# Shaping a minibinder against a DNA-binding response regulator

The target is a DNA-binding response regulator from the Terrabacteria group.

Target sequence: MGDTVIRVLLNVSSPALRAGLSALLASDDEIRVINPSPEDIDEADVVLTSASYASSPTDEAGVPPSAGILFLSDDPLNVREMRRAHRAWGVLPTDASAEELTAAVHALSQGLIVGTAALLFESEDEPLERGPLTERESEVLGLLAKGLANKQIAAALGISEHTVKFHVSSIYTKLNVTNRAEAVSEGLRGGWIAL

Starting binder: MSRFDDLRPVEIELPTSDDRRFSLVALRDDNTVRLFLGGGSSPVIVLAMPFDSDDFDEAFDALERFFERRFPDLAPPVEELRRRFR

Predicted starting complex, target first:
Amino acid sequence: MGDTVIRVLLNVSSPALRAGLSALLASDDEIRVINPSPEDIDEADVVLTSASYASSPTDEAGVPPSAGILFLSDDPLNVREMRRAHRAWGVLPTDASAEELTAAVHALSQGLIVGTAALLFESEDEPLERGPLTERESEVLGLLAKGLANKQIAAALGISEHTVKFHVSSIYTKLNVTNRAEAVSEGLRGGWIAL
Amino acid sequence: MSRFDDLRPVEIELPTSDDRRFSLVALRDDNTVRLFLGGGSSPVIVLAMPFDSDDFDEAFDALERFFERRFPDLAPPVEELRRRFR
């Protein structure tokens, strides 16, 4: 009973929105909204924010690195940078229902990425500076081109070797190659990396 | 045209007591499994987790825990999905 409670920090500036979110989340007896003083901020399992990505509390001291971040936003461009995050994150529209909010909180507490399809998978139709690779994939490919082994890439990026292998596999698929040498060659030829 | 045209969906009907239907859709273009939960023609919530062969069971354990806790009627179909993707 007590060990399964999910503690949610509401990082929203509007008192009316905070009260409404508290009421919606209270419908689930496995969720407890914490209204933290600065001393209690490190107990959050999930942080719910209406702030833009640039104002995310994930950069503040005291927020646990394991905490999931739930963004309330109607603009999929506001969460574009979250795709590079190394933690559970999610995005729901600002008119999300209690059912959607509680389901998202539960998913984030399990380490899942969650959100509506429109907000999670909005097209990445930015002008082509780097082609179809994500920024994280471009970073990994650049380190591959410098000759780093997967273990060294993991250390350089602060991620597990298993996560590096996942990125390498994604790079191979997106460049339509089957091995490291081909990936580096295609990356150089296609202009995704230099030298 | 749409990203959904490139998907190879694994549809497991997930009946609920409130007549909601859920679809599970796999995306194959980036070596991840992305699950769509929704009623009618549009998913309400999409779950995703990137994984490779070493993280595969860990990803599905997280999905199973989520369903067991939030939608316990839907947990058994997730185990079938694990088998189809492994």
């Amino acid at each position: 009973m007590g060990d399964t409670v999910i503690r949610v920090l509401l990082n929203v500036s509007s008192p009316a929105l905070r009260a409404g979110l508290s009421a919606l989340l209270a419908s689930d007896d496995e969720i407890r909204v914490i209204n933290p003083s600065p001393e209690d901020i490190d107990e959050a399992d999930v942080v719910l924010t209406s702030a833009s990505y640039a104002s995310s509390p994930t950069d503040e001291a005291g927020v646990p690195p394991s905490a999931g971040i739930l963004f309330l936003s109607d603009d999929p461009l506001n969460v574009r940078e979250m795709r590079r995050a190394h933690r559970a994150w999610g995005v729901l529209p600002t008119d999300a229902s209690a059912e959607e909010l509680t389901a998202a909180v539960h998913a984030l507490s399990q380490g899942l990425i969650v959100g509506t399809a429109a907000l999670l998978f909005e097209s990445e139709d930015e002008p082509l500076e780097r082609g179809p690779l994500t920024e994280r994939e471009s970073e990994v490919l650049g380190l591959l081109a410098k000759g780093l082994a997967n273990k060294q890439i993991a250390a350089a990026l602060g991620i597990s070797e298993h996560t590096v292998k996942f990125h390498v596999s994604s790079i191979y698929t997106k460049l339509n190659v089957t091995n490291r040498a081909e990936a580096v060659s295609e990356g150089l030829r296609g202009g995704w990396i230099a030298l | 045209m749409s990203r959904f045209d490139d998907l190879r969906p694994v549809e497991i009907e997930l009946p609920t007591s409130d007549d909601r239907r859920f679809s599970l859709v796999a995306l194959r273009d980036d070596n991840t499994v992305r699950l769509f939960l929704g009623g009618g023609s549009s998913p309400v919530i999409v779950l995703a987790m990137p994984f490779d062969s070493d993280d595969f069971d860990e990803a599905f354990d997280a999905l199973e825990r989520f369903f067991e806790r939030r939608f316990p009627d839907l947990a058994p179909p997730v185990e079938e999905l694990r088998r189809r993707f492994r």

All structures and effects on binding here are computational predictions, not measurements.

## Strand 4 and the loops

Step 1. Is the binder's L47V variant worth pursuing for binding?

Result: Not for binding, which is predicted to be unchanged. On binder strand 4, L47 rests against target V114. The shorter valine meets target L112 instead, while binder I45 takes over V114. One hydrophobic contact seems to replace another, and the starting design remains the parent, the best design so far.

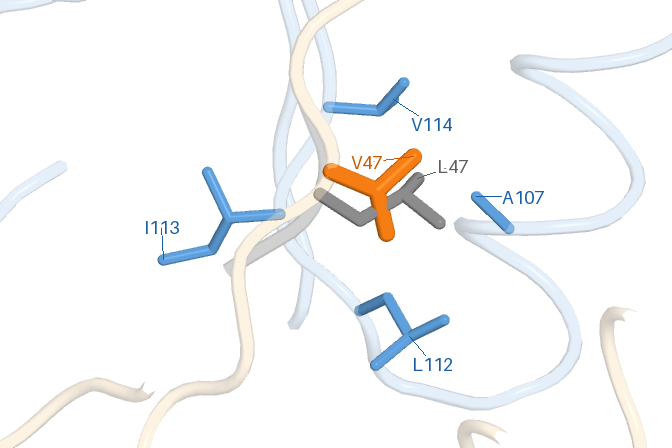
L47V near target A107, L112, I113 and V114, with the old side chain gray, the new one orange and target residues blue. Each close-up shows one of several predicted models, with close polar atoms joined by dashes; a bond that most other predictions lack is treated as absent in the text.

Step 2. Where does V44E/A48E stand relative to the parent?

Result: Behind it in predicted binding, so the parent stays. Loop residue V44 only grazes the target, while A48, on strand 4, pairs backbone to backbone with target I113. The double glutamate variant cannot be placed reliably, and neither swap can be blamed individually.

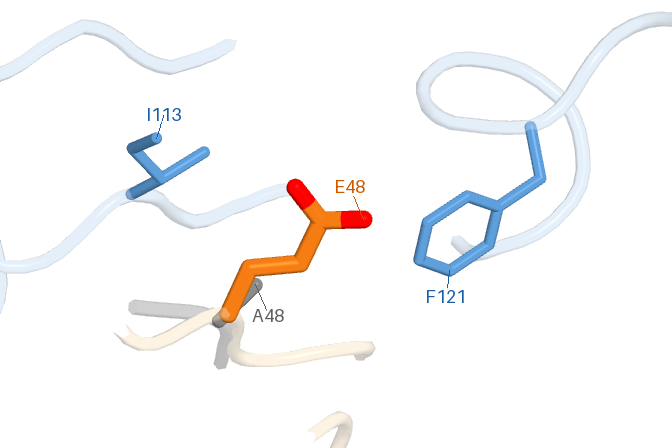
A48E overlaid on the parent's pose, near target I113 and F121.

Step 3. Does the binder bind better with R20K/F51Y?

Result: No, about the same in the model, and neither swap is kept. Lysine loses the salt bridge from binder R20 to target E99, which suggests that this bridge matters little. Loop position 51 has no lasting target contact with either aromatic ring.

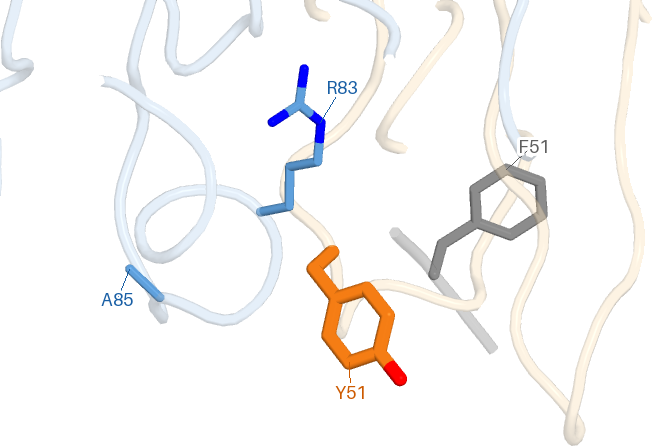
F51Y near target R83 and A85.

Step 4. Would R8N/G40A/A48E be a stronger or a weaker candidate?

Result: Stronger, the prediction suggests, and it becomes the parent. E48 keeps alanine's backbone hydrogen bond and side-chain contact with target I113, and adds a salt bridge to target R83. Loop positions 8 and 40 make no consistent contact before or after. The bridge is the likeliest explanation, though the three swaps arrive together.

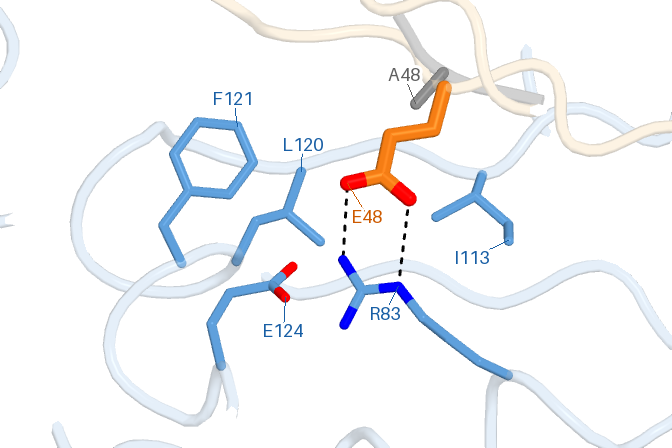
A48E near target R83, I113, L120, F121 and E124.

Step 5. Would P50E make binding worse or better?

Result: Better, as modelled, and the swap is kept. At the end of strand 4, proline leans on target I113, whereas glutamate just brushes target R83. A second negative charge near that arginine may help, as may removing proline's backbone constraint. The gain comes despite losing binder R20's bridge to target E99.

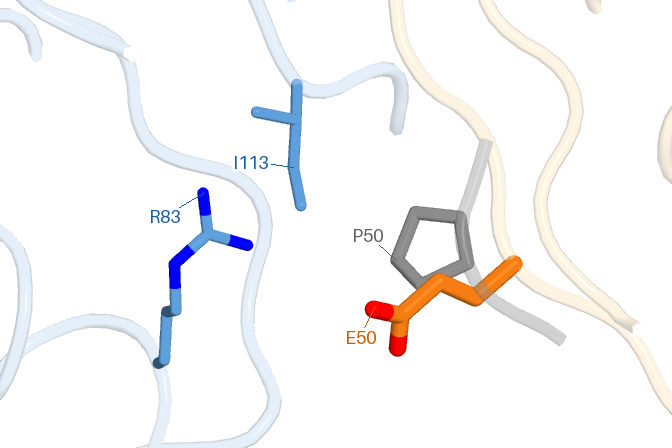
P50E near target R83 and I113.

## Helix 1 and strand 4

Step 6. What verdict does L47M/R65H/R69K get?

Result: Strongly unfavourable; predicted binding falls steeply, and the parent stands. In the parent, L47 touches target V114. On helix 1, R65 hydrogen-bonds to target Q110, while R69 hydrogen-bonds to target T4 and forms a salt bridge with target E30. Histidine and lysine may lack arginine's reach and range of hydrogen bonds, but the variant has no dependable placement to confirm this, and methionine could contribute too.

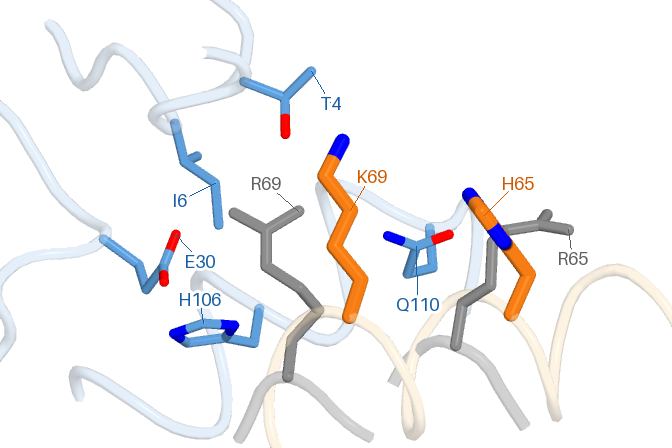
R69K and R65H overlaid on the parent's pose, near target T4, I6, E30, H106 and Q110.

Step 7. Is I45W/V46W/F71S worth pursuing?

Result: No, it is predicted to bind far worse and is dropped. On strand 4, I45 sits against target V114, and V46 bonds to the backbone of target G115 while nestling against A117, L120 and F121. F71, just past helix 1, skims target A103. The model finds no convincing complex, perhaps because two tryptophans crowd the paired strands.

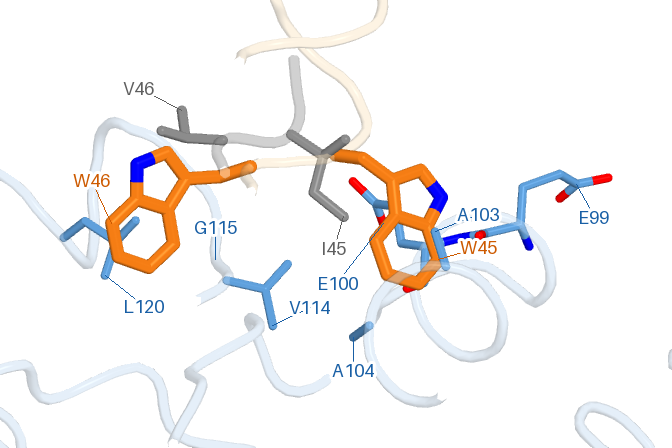
V46W and I45W overlaid on the parent's pose, near target E99, E100, A103, A104, V114, G115 and L120.

Step 8. Where does E48N/R65K stand against the parent?

Result: Behind, by prediction, so the parent is retained. Neutral N48 still pairs with target I113 but loses the salt bridge to target R83. K65 still touches target Q110, without arginine's hydrogen bond. Either lost polar interaction could explain the decline.

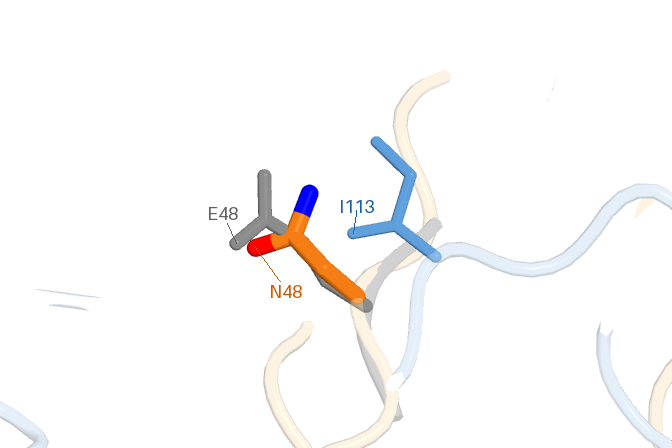
E48N beside target I113.

Step 9. Does the current parent bind better with L47V?

Result: Yes, it is expected to, and the swap is carried forward. Position 47 leaves target V114 for both A107 and L112. In the shifted pose, binder L63 regains target L112 and binder E50 touches target I113. Valine suits strands and may seat this one more snugly. The same swap is neutral in step 1, so its value appears to depend on the changes made since.

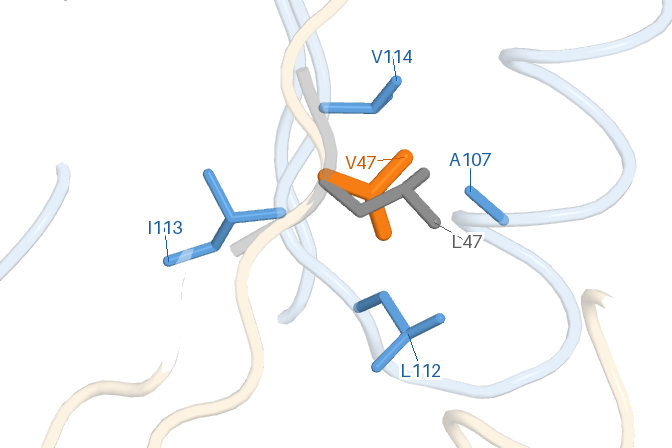
L47V near target A107, L112, I113 and V114.

## Strand 1 and the loop before strand 4

Step 10. Would E13L be a stronger or a weaker candidate?

Result: Neither; it seems equivalent in the model, and the parent is unchanged. Position 13, on strand 1, holds no target contact as glutamate or leucine, so the added hydrophobic surface has no partner there.

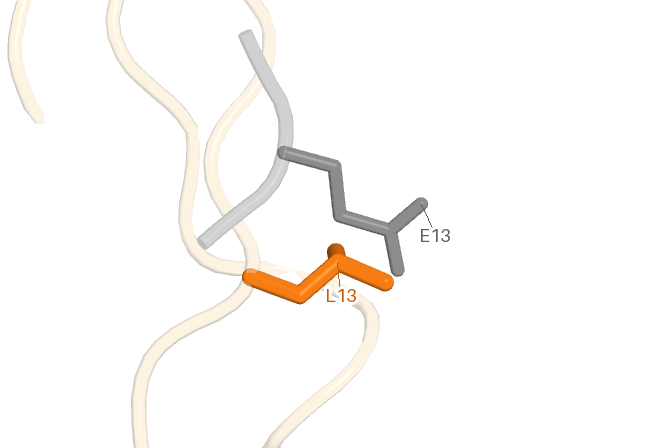
E13L, with no target residue close enough to be drawn.

Step 11. Would P43R/V44E make binding worse or better?

Result: Better, by prediction, and this is the new parent. P43 hardly reaches target E100, but R43 forms salt bridges with target D95 and E100 and lies against P93 and T116. Binder S41 also gains a hydrogen bond to E100, while position 44 stays at the fringe. Arginine's match to this acidic patch probably drives the gain, although it is not tested alone. Both glutamates from step 2 are now present, so their earlier setback seems to depend on context.

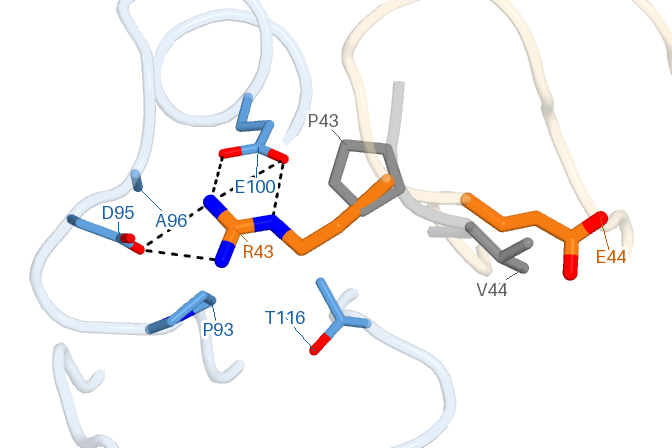
P43R and V44E near target P93, D95, A96, E100 and T116.

## The central interface and its outskirts

Step 12. What verdict does V46E/A62L get?

Result: Very unfavourable; computed binding drops sharply, and the parent stays. V46E puts a charge where valine meets the hydrophobic target residues A117, L120 and F121. A62L enlarges a helix residue already touching target Q110. Either a buried charge or crowding could be responsible, but the variant's position on the target is too uncertain to tell.

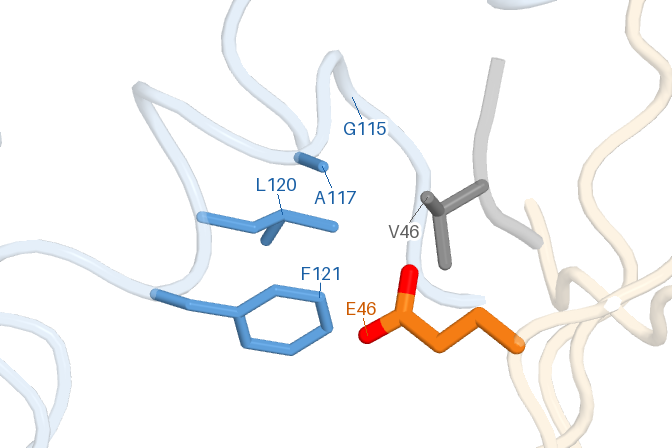
V46E overlaid on the parent's pose, near target G115, A117, L120 and F121.

Step 13. Is L27D/D30E/R70M worth pursuing?

Result: No, it is modelled to bind worse and is set aside. On helix 1, R70 hydrogen-bonds to target T102 and the backbone of target E99. Methionine keeps contact with target A103 and H106 but cannot replace those bonds. Binder loop position 30 now grazes target F166. Position 27, on strand 2, stays clear of the target, though aspartate there might unsettle the fold, so the cause is unresolved.

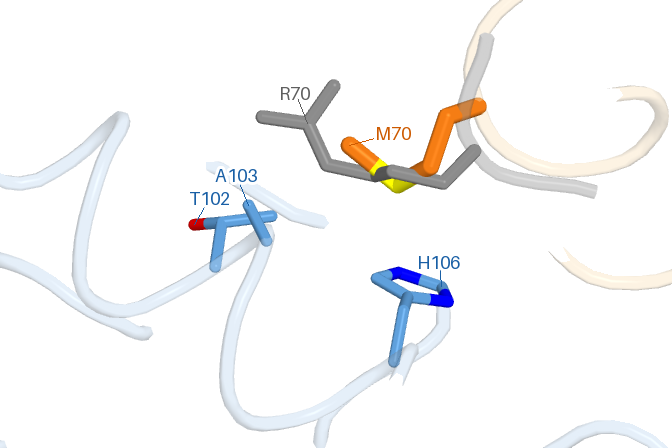
R70M near target T102, A103 and H106.

Step 14. Where does F4Y/L7R stand against the parent?

Result: Far behind in predicted binding, so neither swap is kept. Both positions lie in the binder's N-terminal loop, without stable target contacts before or after. The pose nonetheless moves, and binder S41 loses its hold on target E100. Binder R34 gains a salt bridge to target E124, but that acid also comes close to binder E48's like charge.

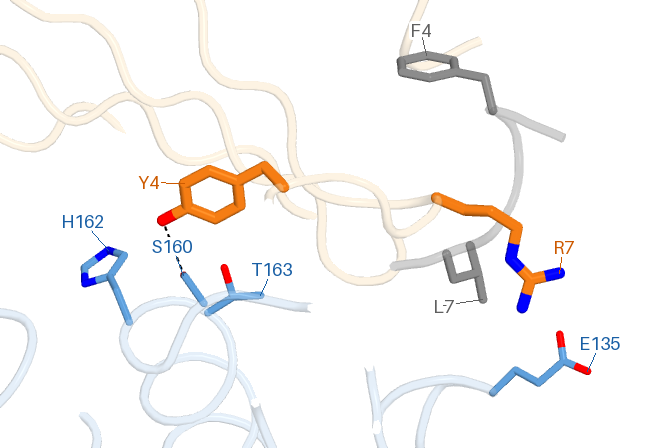
L7R and F4Y near target E135, S160, H162 and T163.

Step 15. Does the binder bind better with L7R alone?

Result: No, far worse in the model, and the parent stands. L7R is therefore enough for a large loss without F4Y. Position 7 again has no persistent target contact, yet binder S41 lets go of target E100 and binder F71 leaves target A103. The contacts do not explain why; leucine may support the binder's own fold.

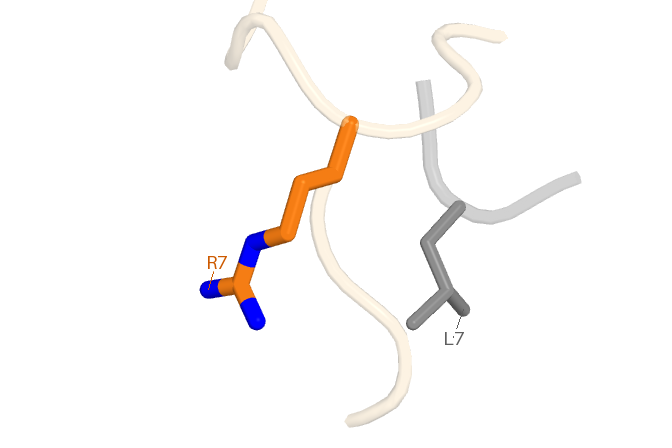
L7R, with no target residue close enough to be drawn.

## The whole interface

The best design comes from step 11 and carries R8N/G40A/P43R/V44E/L47V/A48E/P50E. It is predicted to bind far better than the start, with a confidently modelled interface.

Final binder: MSRFDDLNPVEIELPTSDDRRFSLVALRDDNTVRLFLGGASSREIVVEMEFDSDDFDEAFDALERFFERRFPDLAPPVEELRRRFR

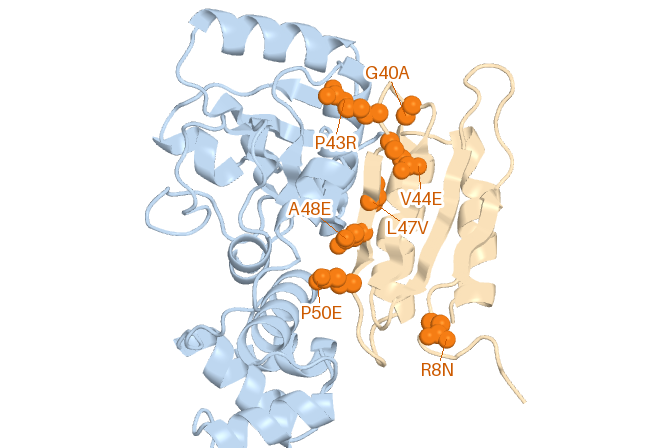
The final complex, with the target pale blue, the binder pale orange and the side chains that differ from the start as orange spheres.

The predictions favor a binder strand paired with the target's own, with backbone hydrogen bonds from binder positions 46 and 48 to target G115 and I113. Compact hydrophobic side chains suit its middle: V46 against target A117, L120 and F121, and V47 against target A107 and L112. Binder F36 adds contact with target F121, and binder F66 covers target A103, H106, A107 and L112.

Around that core, the predictions favor complementary charge: arginine at binder position 43 for target D95 and E100, and glutamates at 48 and 50 for target R83. On the binder's helix, they favor keeping R65 for target Q110, R69 for target T4 and E30, and R70 for target E99 and T102.

The changes to avoid are bulk at binder positions 45, 46 and 62, charge at 46, and loss of the helix arginines, though each warning comes from combined swaps. The clearest single warning is arginine in place of binder L7, which carries a large predicted cost from outside the interface.